A nanobody against an HPt domain protein

An aspartate on one helix of our target, an HPt domain-containing protein from Actibacterium, sat amid arginine and asparagine side chains from the starting nanobody. Nobody measured affinity here; every structure and outcome was a prediction.

The target was: MTGEITMMGTSGYDEKMQTAILAVRGRFVGSLAGRLEAMDRIMLQLEAGLVSDDALTHVAADAHKIRGLAKTLGFAELGELAGNVENAVNAFLAKTDAAPARAELFAMIDALLDQMDQVQSGD

The starting nanobody was: QVQLVESGGGLVQPGGRLRLSCAASGFPFSRYSVQWYRQSPGTERELVAAINYNRFRTDYGDSVKGRFTISRDNAKTTVYLEMNSLKPEDTATYYCSAWNIYNEYWGRGTQVTVSS

Folding the sequences together gives this model.
């Protein structure tokens, strides 16, 4: 009786927490398809020579959002790729000595997009 | 040797339809994004449609969105442009281009004329 009350109270609390985490994870994965579509279109325009700092700023902003949640929600590789892209895009836009070449930057973004696609497909 | 050969152009009435093809050979086509461009005399070349190689994502110029559809068949090493609801302002030479971060290849173009 004492153990039952303690177990049910603790178990109910842990169950609510686990359910909340799964719900956030599900919403995160669900958001990747829309982000992937938007970023792919930006990349197609950049490949066609329609380069814009605003377009790359959008890529960095989405990478930042993915970076902020991905590792916590169990997508460590996705989070690492997103962090690398955010840092590289920001360095490229700021024209720092650490800035990647344009070809390298595009390869990094494409790798992030491939990982987003794998995660949203395997949902 | 690299080739991109466009076909399917011609004369069509306003409101008509055409299907352009771009047949590729001599390079690993399935690893290249493909674009359709068009150009009329005295104007700058305009991006019409694009499709990437790995996710088949598409994008279109504002003037053709909703009327044109790009697709690809990697087994046939061919990209298509289906053009519907054609207008006189769609009259141009249409070029396909294959692109990756190392190389860019171009076809010779095919003429599309939309006229009564």
């Amino acid at each position: 009786m004492t153990g039952e009350i303690t177990m049910m109270g603790t178990s109910g609390y842990d169950e609510k927490m686990q359910t909340a985490i799964l719900a956030v994870r599900g919403r995160f994965v669900g958001s990747l398809a829309g982000r992937l579509e938007a970023m792919d279109r930006i990349m197609l325009q950049l490949e066609a020579g329609l380069v814009s700092d605003d377009a790359l700023t959008h890529v960095a902003a989405d990478a930042h959002k993915i970076r902020g949640l991905a590792k916590t929600l169990g997508f460590a590789e996705l989070g690492e790729l997103a962090g690398n892209v955010e840092n590289a895009v920001n360095a490229f836009l700021a024209k720092t000595d650490a800035a990647p070449a344009r070809a390298e930057l595009f390869a990094m973004i494409d790798a992030l997009l491939d990982q987003m696609d794998q995660v949203q497909s395997g949902d | 040797q690299v080739q991109l050969v466009e076909s399917g152009g011609g004369l069509v009435q306003p409101g008509g339809r055409l299907r352009l093809s771009c047949a590729a050979s001599g390079f690993p086509f399935s690893r290249y994004s493909v674009q359709w461009y068009r150009q009329s005399p005295g104007t700058e070349r305009e991006l019409v449609a694009a499709i990437n190689y790995n996710r088949f994502r598409t994008d279109y110029g504002d003037s053709v969105k909703g009327r044109f559809t790009i697709s690809r068949d990697n087994a046939k090493t061919t990209v298509y442009l289906e053009m519907n609801s054609l207008k006189p302002e769609d009259t141009a030479t249409y070029y396909c281009s294959a692109w990756n971060i190392y190389n860019e290849y171009w076809g010779r173009g095919t003429q599309v004329t939309v006229s009564s």

I number both chains sequentially, without an antibody scheme, and every mutation belongs to the binder. That aspartate was the target's Asp40, and it faced the binder's CDR2 loop, while CDR1 and CDR3 met the target's Glu47. The starting design was our first incumbent, meaning the best design so far.

In the Arg55→Asn, Thr58→Gln variant, predicted recognition of the target was far poorer than the incumbent's. In CDR2, Arg55 had formed salt bridges with the target's Asp40, Asp110 and Asp114, while Thr58 only grazed the surface. No reliable pose emerged, but short, neutral asparagine probably could not replace those bridges.

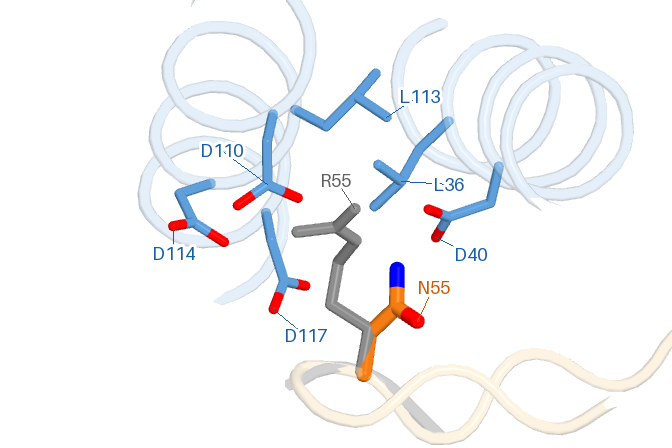
Arg55→Asn is overlaid on the earlier pose near target Asp40, Asp110 and Asp114, with the old side chain gray, the new orange and the target blue. These views use one predicted model apiece and draw its polar contacts as dashes; some don't hold up in repeat predictions, and the text doesn't count them.

With Asn52→Ile and Arg55→Leu included, the binder was expected to fall far behind the incumbent. Asn52, also in CDR2, had hydrogen-bonded to target Asp40 and rested against Leu44. The new contacts were uncertain, but neither hydrocarbon side chain could offer a carboxylate a hydrogen bond.

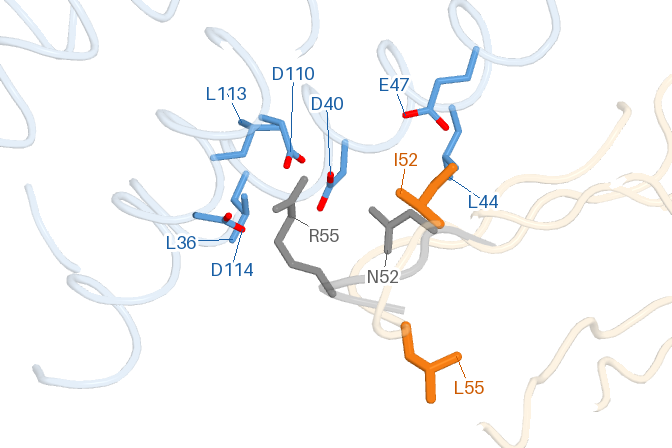
Asn52→Ile and Arg55→Leu are overlaid near target Asp40 and Leu44.

Against the incumbent, Arg55→His with Asp59→His was predicted to be weaker. CDR2's Asp59 had lain against target Arg41 and hydrogen-bonded to Gln45. Neither histidine could be placed reliably; being mostly neutral, histidine may have substituted poorly for either charge.

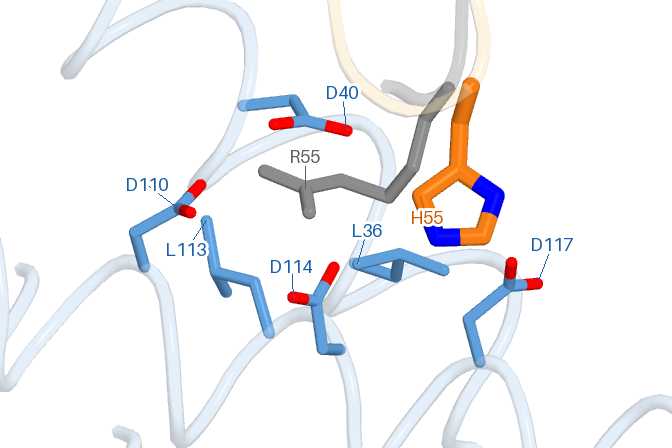
Arg55→His is overlaid near target Asp40, Asp110 and Asp114.

In the Ser33→Leu, Thr58→Ile variant, computed recognition was much poorer, with no dependable pose. Ser33 in CDR1 had hydrogen-bonded to target Glu47. Leucine removed the hydroxyl and added bulk, a plausible cost, though I could not separate it from the change at 58.

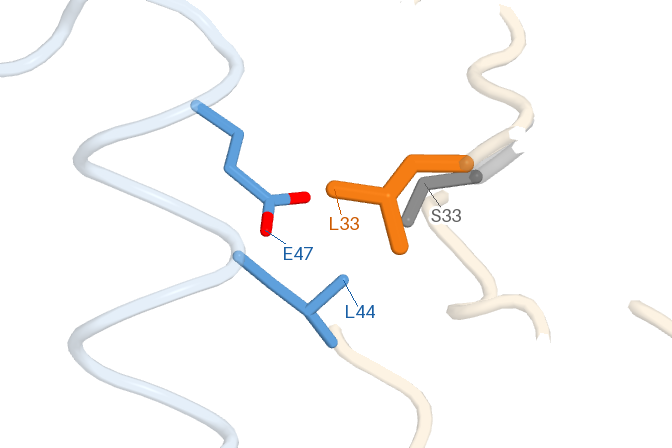
Ser33→Leu is overlaid near target Leu44 and Glu47.

Carrying Arg55→Lys and Arg57→Ile, the binder was predicted to underperform badly. CDR2's Arg57 had made its own salt bridge to target Asp40 and lain along Glu37 and Leu44. The pose was unresolved, but isoleucine removed that charge, while lysine at 55 stayed positive without arginine's broad hydrogen-bonding head.

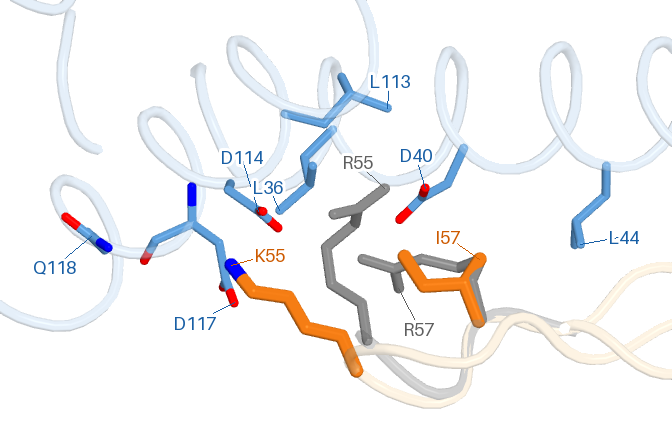
Arg55→Lys and Arg57→Ile are overlaid near target Asp40, Leu44 and Asp114.

Tyr53→Lys with Arg55→Ile, set against the incumbent, was modelled as far weaker. Tyr53 in CDR2 had only brushed target Asp110. A positive charge there apparently could not make up for losing the one at 55, although the new geometry remained unclear.

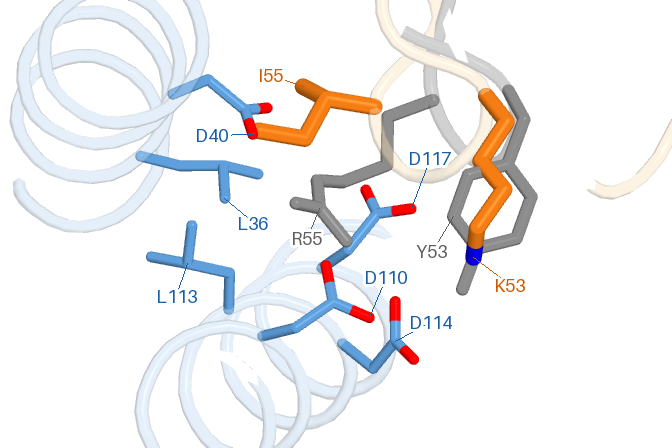
Tyr53→Lys and Arg55→Ile are overlaid near target Asp40 and Asp110.

In the Asn54→His, Trp99→Asn variant, predicted recognition was poorer. CDR2's Asn54 had hydrogen-bonded to target Asp110 and Asp114. CDR3's Trp99 had bonded to the backbone of target Glu47 and leaned on Phe106. Either change might have hurt, and no trustworthy pose distinguished them.

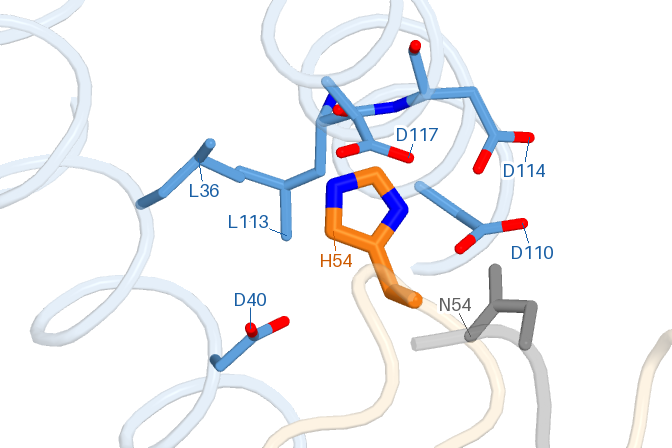
Asn54→His is shown with target Asp110 and Asp114.

Once Arg55→Tyr and Thr58→Ile were included, the binder was expected to trail the incumbent by a wide margin. Its placement was doubtful. Tyrosine might have imitated arginine's packing against target Leu36 and Leu113, but it brought no charge for the surrounding aspartates.

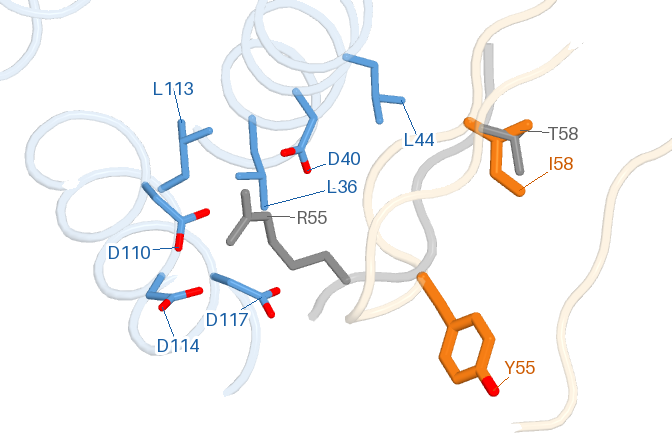
Arg55→Tyr and Thr58→Ile are overlaid near target Leu36, Asp40 and Leu44.

Compared with the incumbent, Asn52→Tyr with Ile101→Thr was computed to be much weaker. Without a settled pose, I could only infer that tyrosine crowded target Asp40, or that polar threonine poorly replaced the hydrophobic contact between CDR3's Ile101 and target Phe106.

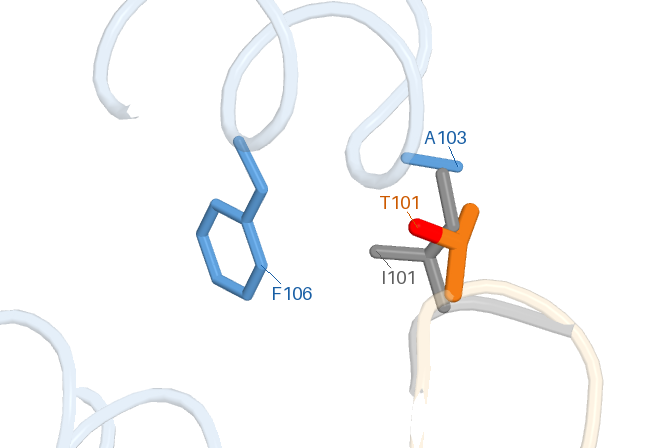
Ile101→Thr is overlaid near target Ala103 and Phe106.

In the Ser33→Ala, Arg57→Asn variant, modelled recognition fell sharply. The binder gave up both the hydroxyl that met target Glu47 and a charge that met Asp40. Either loss could have mattered, and the replacement contacts were uncertain.

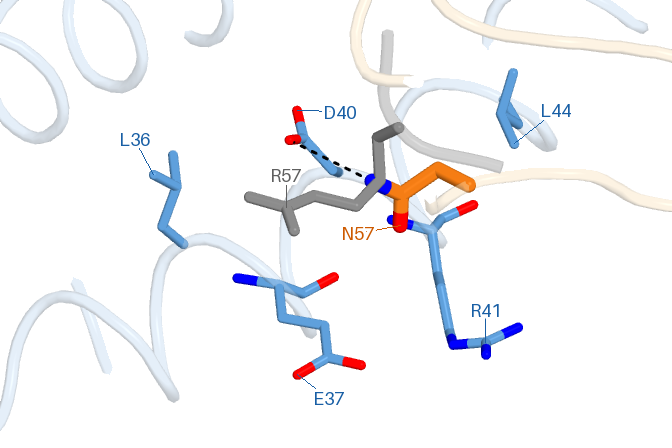
Arg57→Asn is shown with target Glu37, Asp40 and Leu44.

With Arg55→Asn and Arg57→Lys in place, the binder was predicted to do far worse, and it found no convincing pose. Both arginines had paired with target Asp40, and a lysine at 57 was apparently too little to replace them.

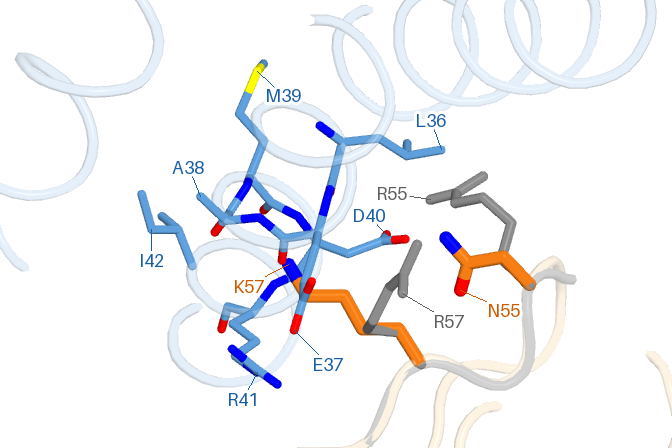
Arg55→Asn and Arg57→Lys are overlaid near target Glu37, Asp40 and Arg41.

Arg55→Tyr with Arg57→Lys, versus the incumbent, came out far weaker in the prediction. Again the contacts were unresolved, but an aromatic ring alongside the lysine seemed no remedy for losing the arginines at target Asp40.

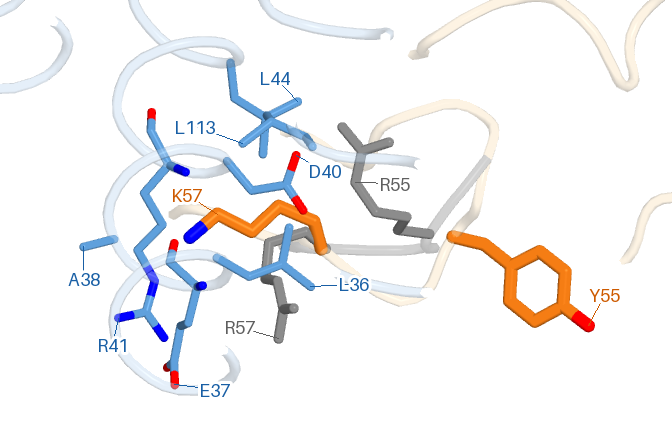
Arg55→Tyr and Arg57→Lys are overlaid near target Leu36, Glu37 and Asp40.

In the Trp99→Val, Ile101→Val variant, predicted recognition improved, and this became the incumbent. Val99 lost tryptophan's hydrogen bond and only skimmed target Glu47, while Val101 lightly touched target Ala103 and Phe106. Those thinner contacts did not explain the gain. The binder's Gln35 now rested on target Ala48, however, so perhaps a slimmer CDR3 let the neighbouring surface settle closer.

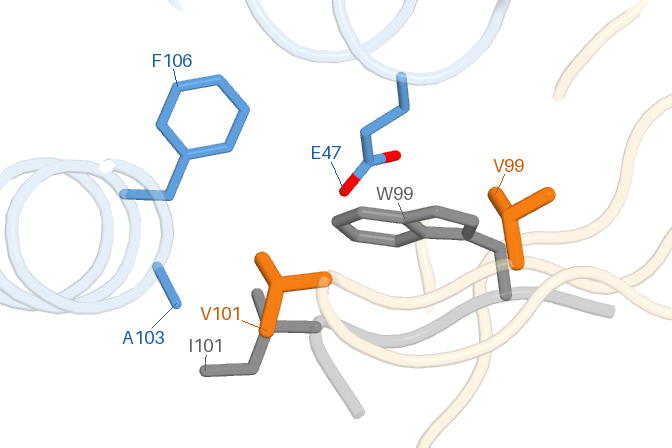
Trp99→Val and Ile101→Val are shown with target Glu47, Ala103 and Phe106.

With Ser33→Val and Arg57→Asp added to those valines, the binder was expected to lag far behind the new incumbent. The pose was unreliable, but valine could not keep serine's bond to target Glu47, and aspartate was probably repelled by target Glu37 and Asp40.

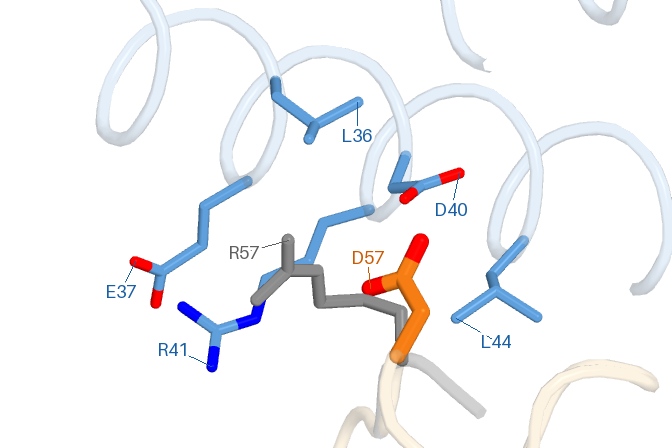
Arg57→Asp is overlaid near target Glu37 and Asp40.

Against the incumbent, Arg55→Met with Arg57→Lys was predicted to be much weaker. Methionine kept a long, flexible chain and lysine kept a charge, yet no clear pose formed. I took this as further evidence that the target's aspartates suited arginine's guanidinium group.

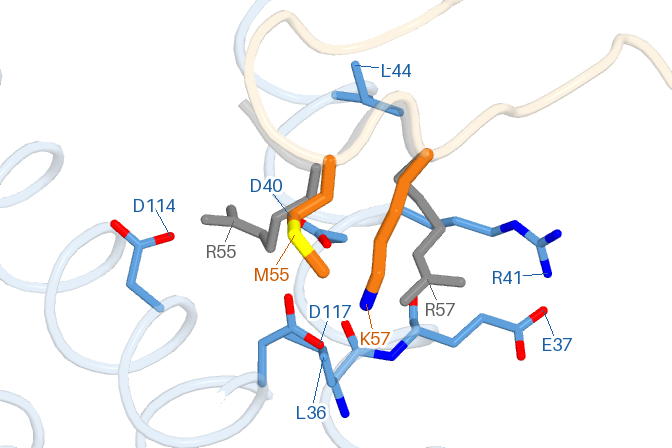
Arg55→Met and Arg57→Lys are overlaid near target Asp40, Asp114 and Asp117.

In the Tyr53→Phe, Val99→Thr variant, computed recognition was far poorer. In the incumbent, Tyr53 had come to hydrogen-bond with target Asp110; phenylalanine, lacking the hydroxyl, made no lasting contact. Thr99 grazed target Glu47 as valine had. Elsewhere, binder Gln35, Leu47 and Arg55 lost their packing against target Ala48, Leu50 and Asp117, respectively, suggesting a wider shift that either mutation could have caused.

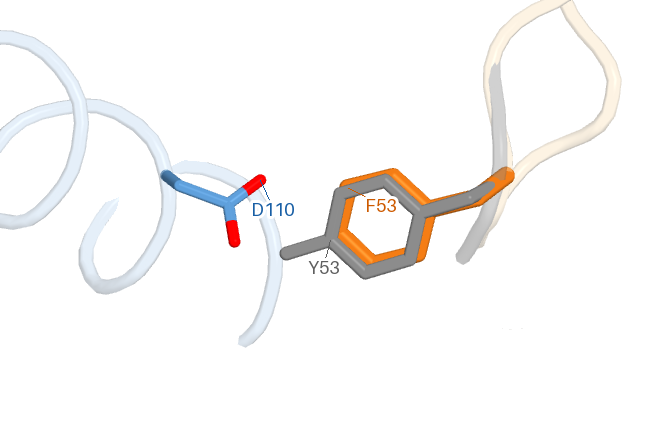
Tyr53→Phe is shown with target Asp110.

With Asn54→Lys and Glu104→Lys included, the binder was predicted to outbind the incumbent, and both were kept. Where Asn54 had hydrogen-bonded to target Asp110, Lys54 formed salt bridges with Asp110 and Asp114. In CDR3, Glu104 had made no stable contact, and Lys104 just reached target Glu47 and Ala48. The binder's Arg55 traded its bridge to target Asp110 for one to Asp117 and left Leu113, while binder Tyr53 lost its bond to Asp110. Added positive charge probably suited this acidic face, though neither mutation was tested alone.

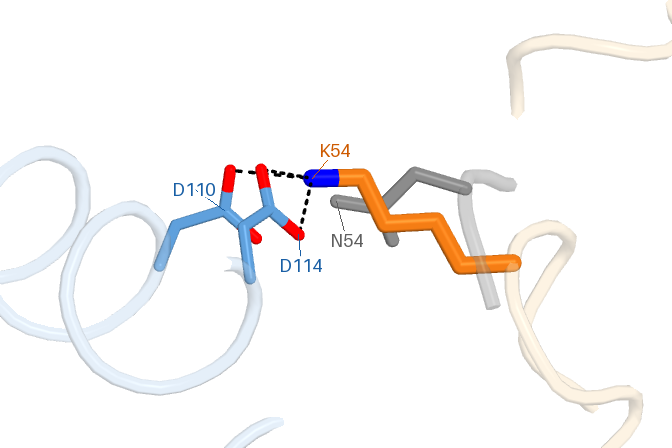
Asn54→Lys is shown with target Asp110 and Asp114.

The best design thus carried Asn54→Lys, Trp99→Val, Ile101→Val and Glu104→Lys. It was predicted to bind far better than the start, with moderate confidence in its interface.

Its sequence was: QVQLVESGGGLVQPGGRLRLSCAASGFPFSRYSVQWYRQSPGTERELVAAINYKRFRTDYGDSVKGRFTISRDNAKTTVYLEMNSLKPEDTATYYCSAVNVYNKYWGRGTQVTVSS

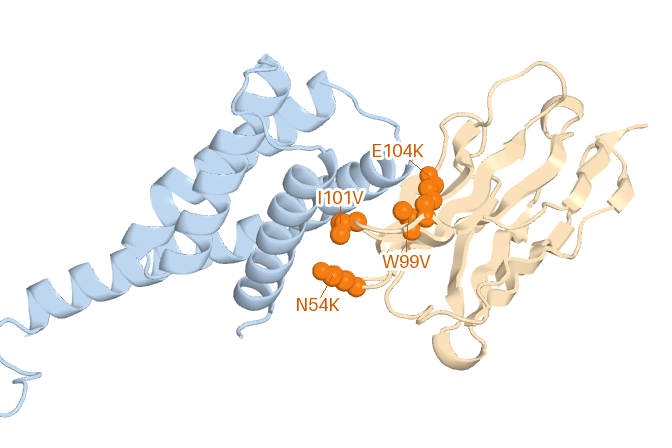
The final complex shows the target in pale blue, the binder in pale orange and the mutated side chains as orange spheres.

So what did this target want? The predictions favored long, positive CDR2 side chains: Lys54 for target Asp110 and Asp114, Arg55 for Asp40, Asp114 and Asp117, and Arg57 for Asp40. Around them, the best design retained small polar residues, with binder Ser33, Asn52 and Asp59 bonding to target Glu47, Asp40 and Gln45, respectively. Binder Ala50 and framework Leu47 covered the target's Leu44, Ala48 and Leu50, and compact valines were favored together at 99 and 101, against target Glu47 and Phe106.

The predictions disfavored every variant that replaced either arginine, removed the hydroxyl at 33 or 53, or put a bulky hydrophobic residue at 52. Because mutations always came in pairs, those warnings remained inferences, best supported for Arg55 and Arg57.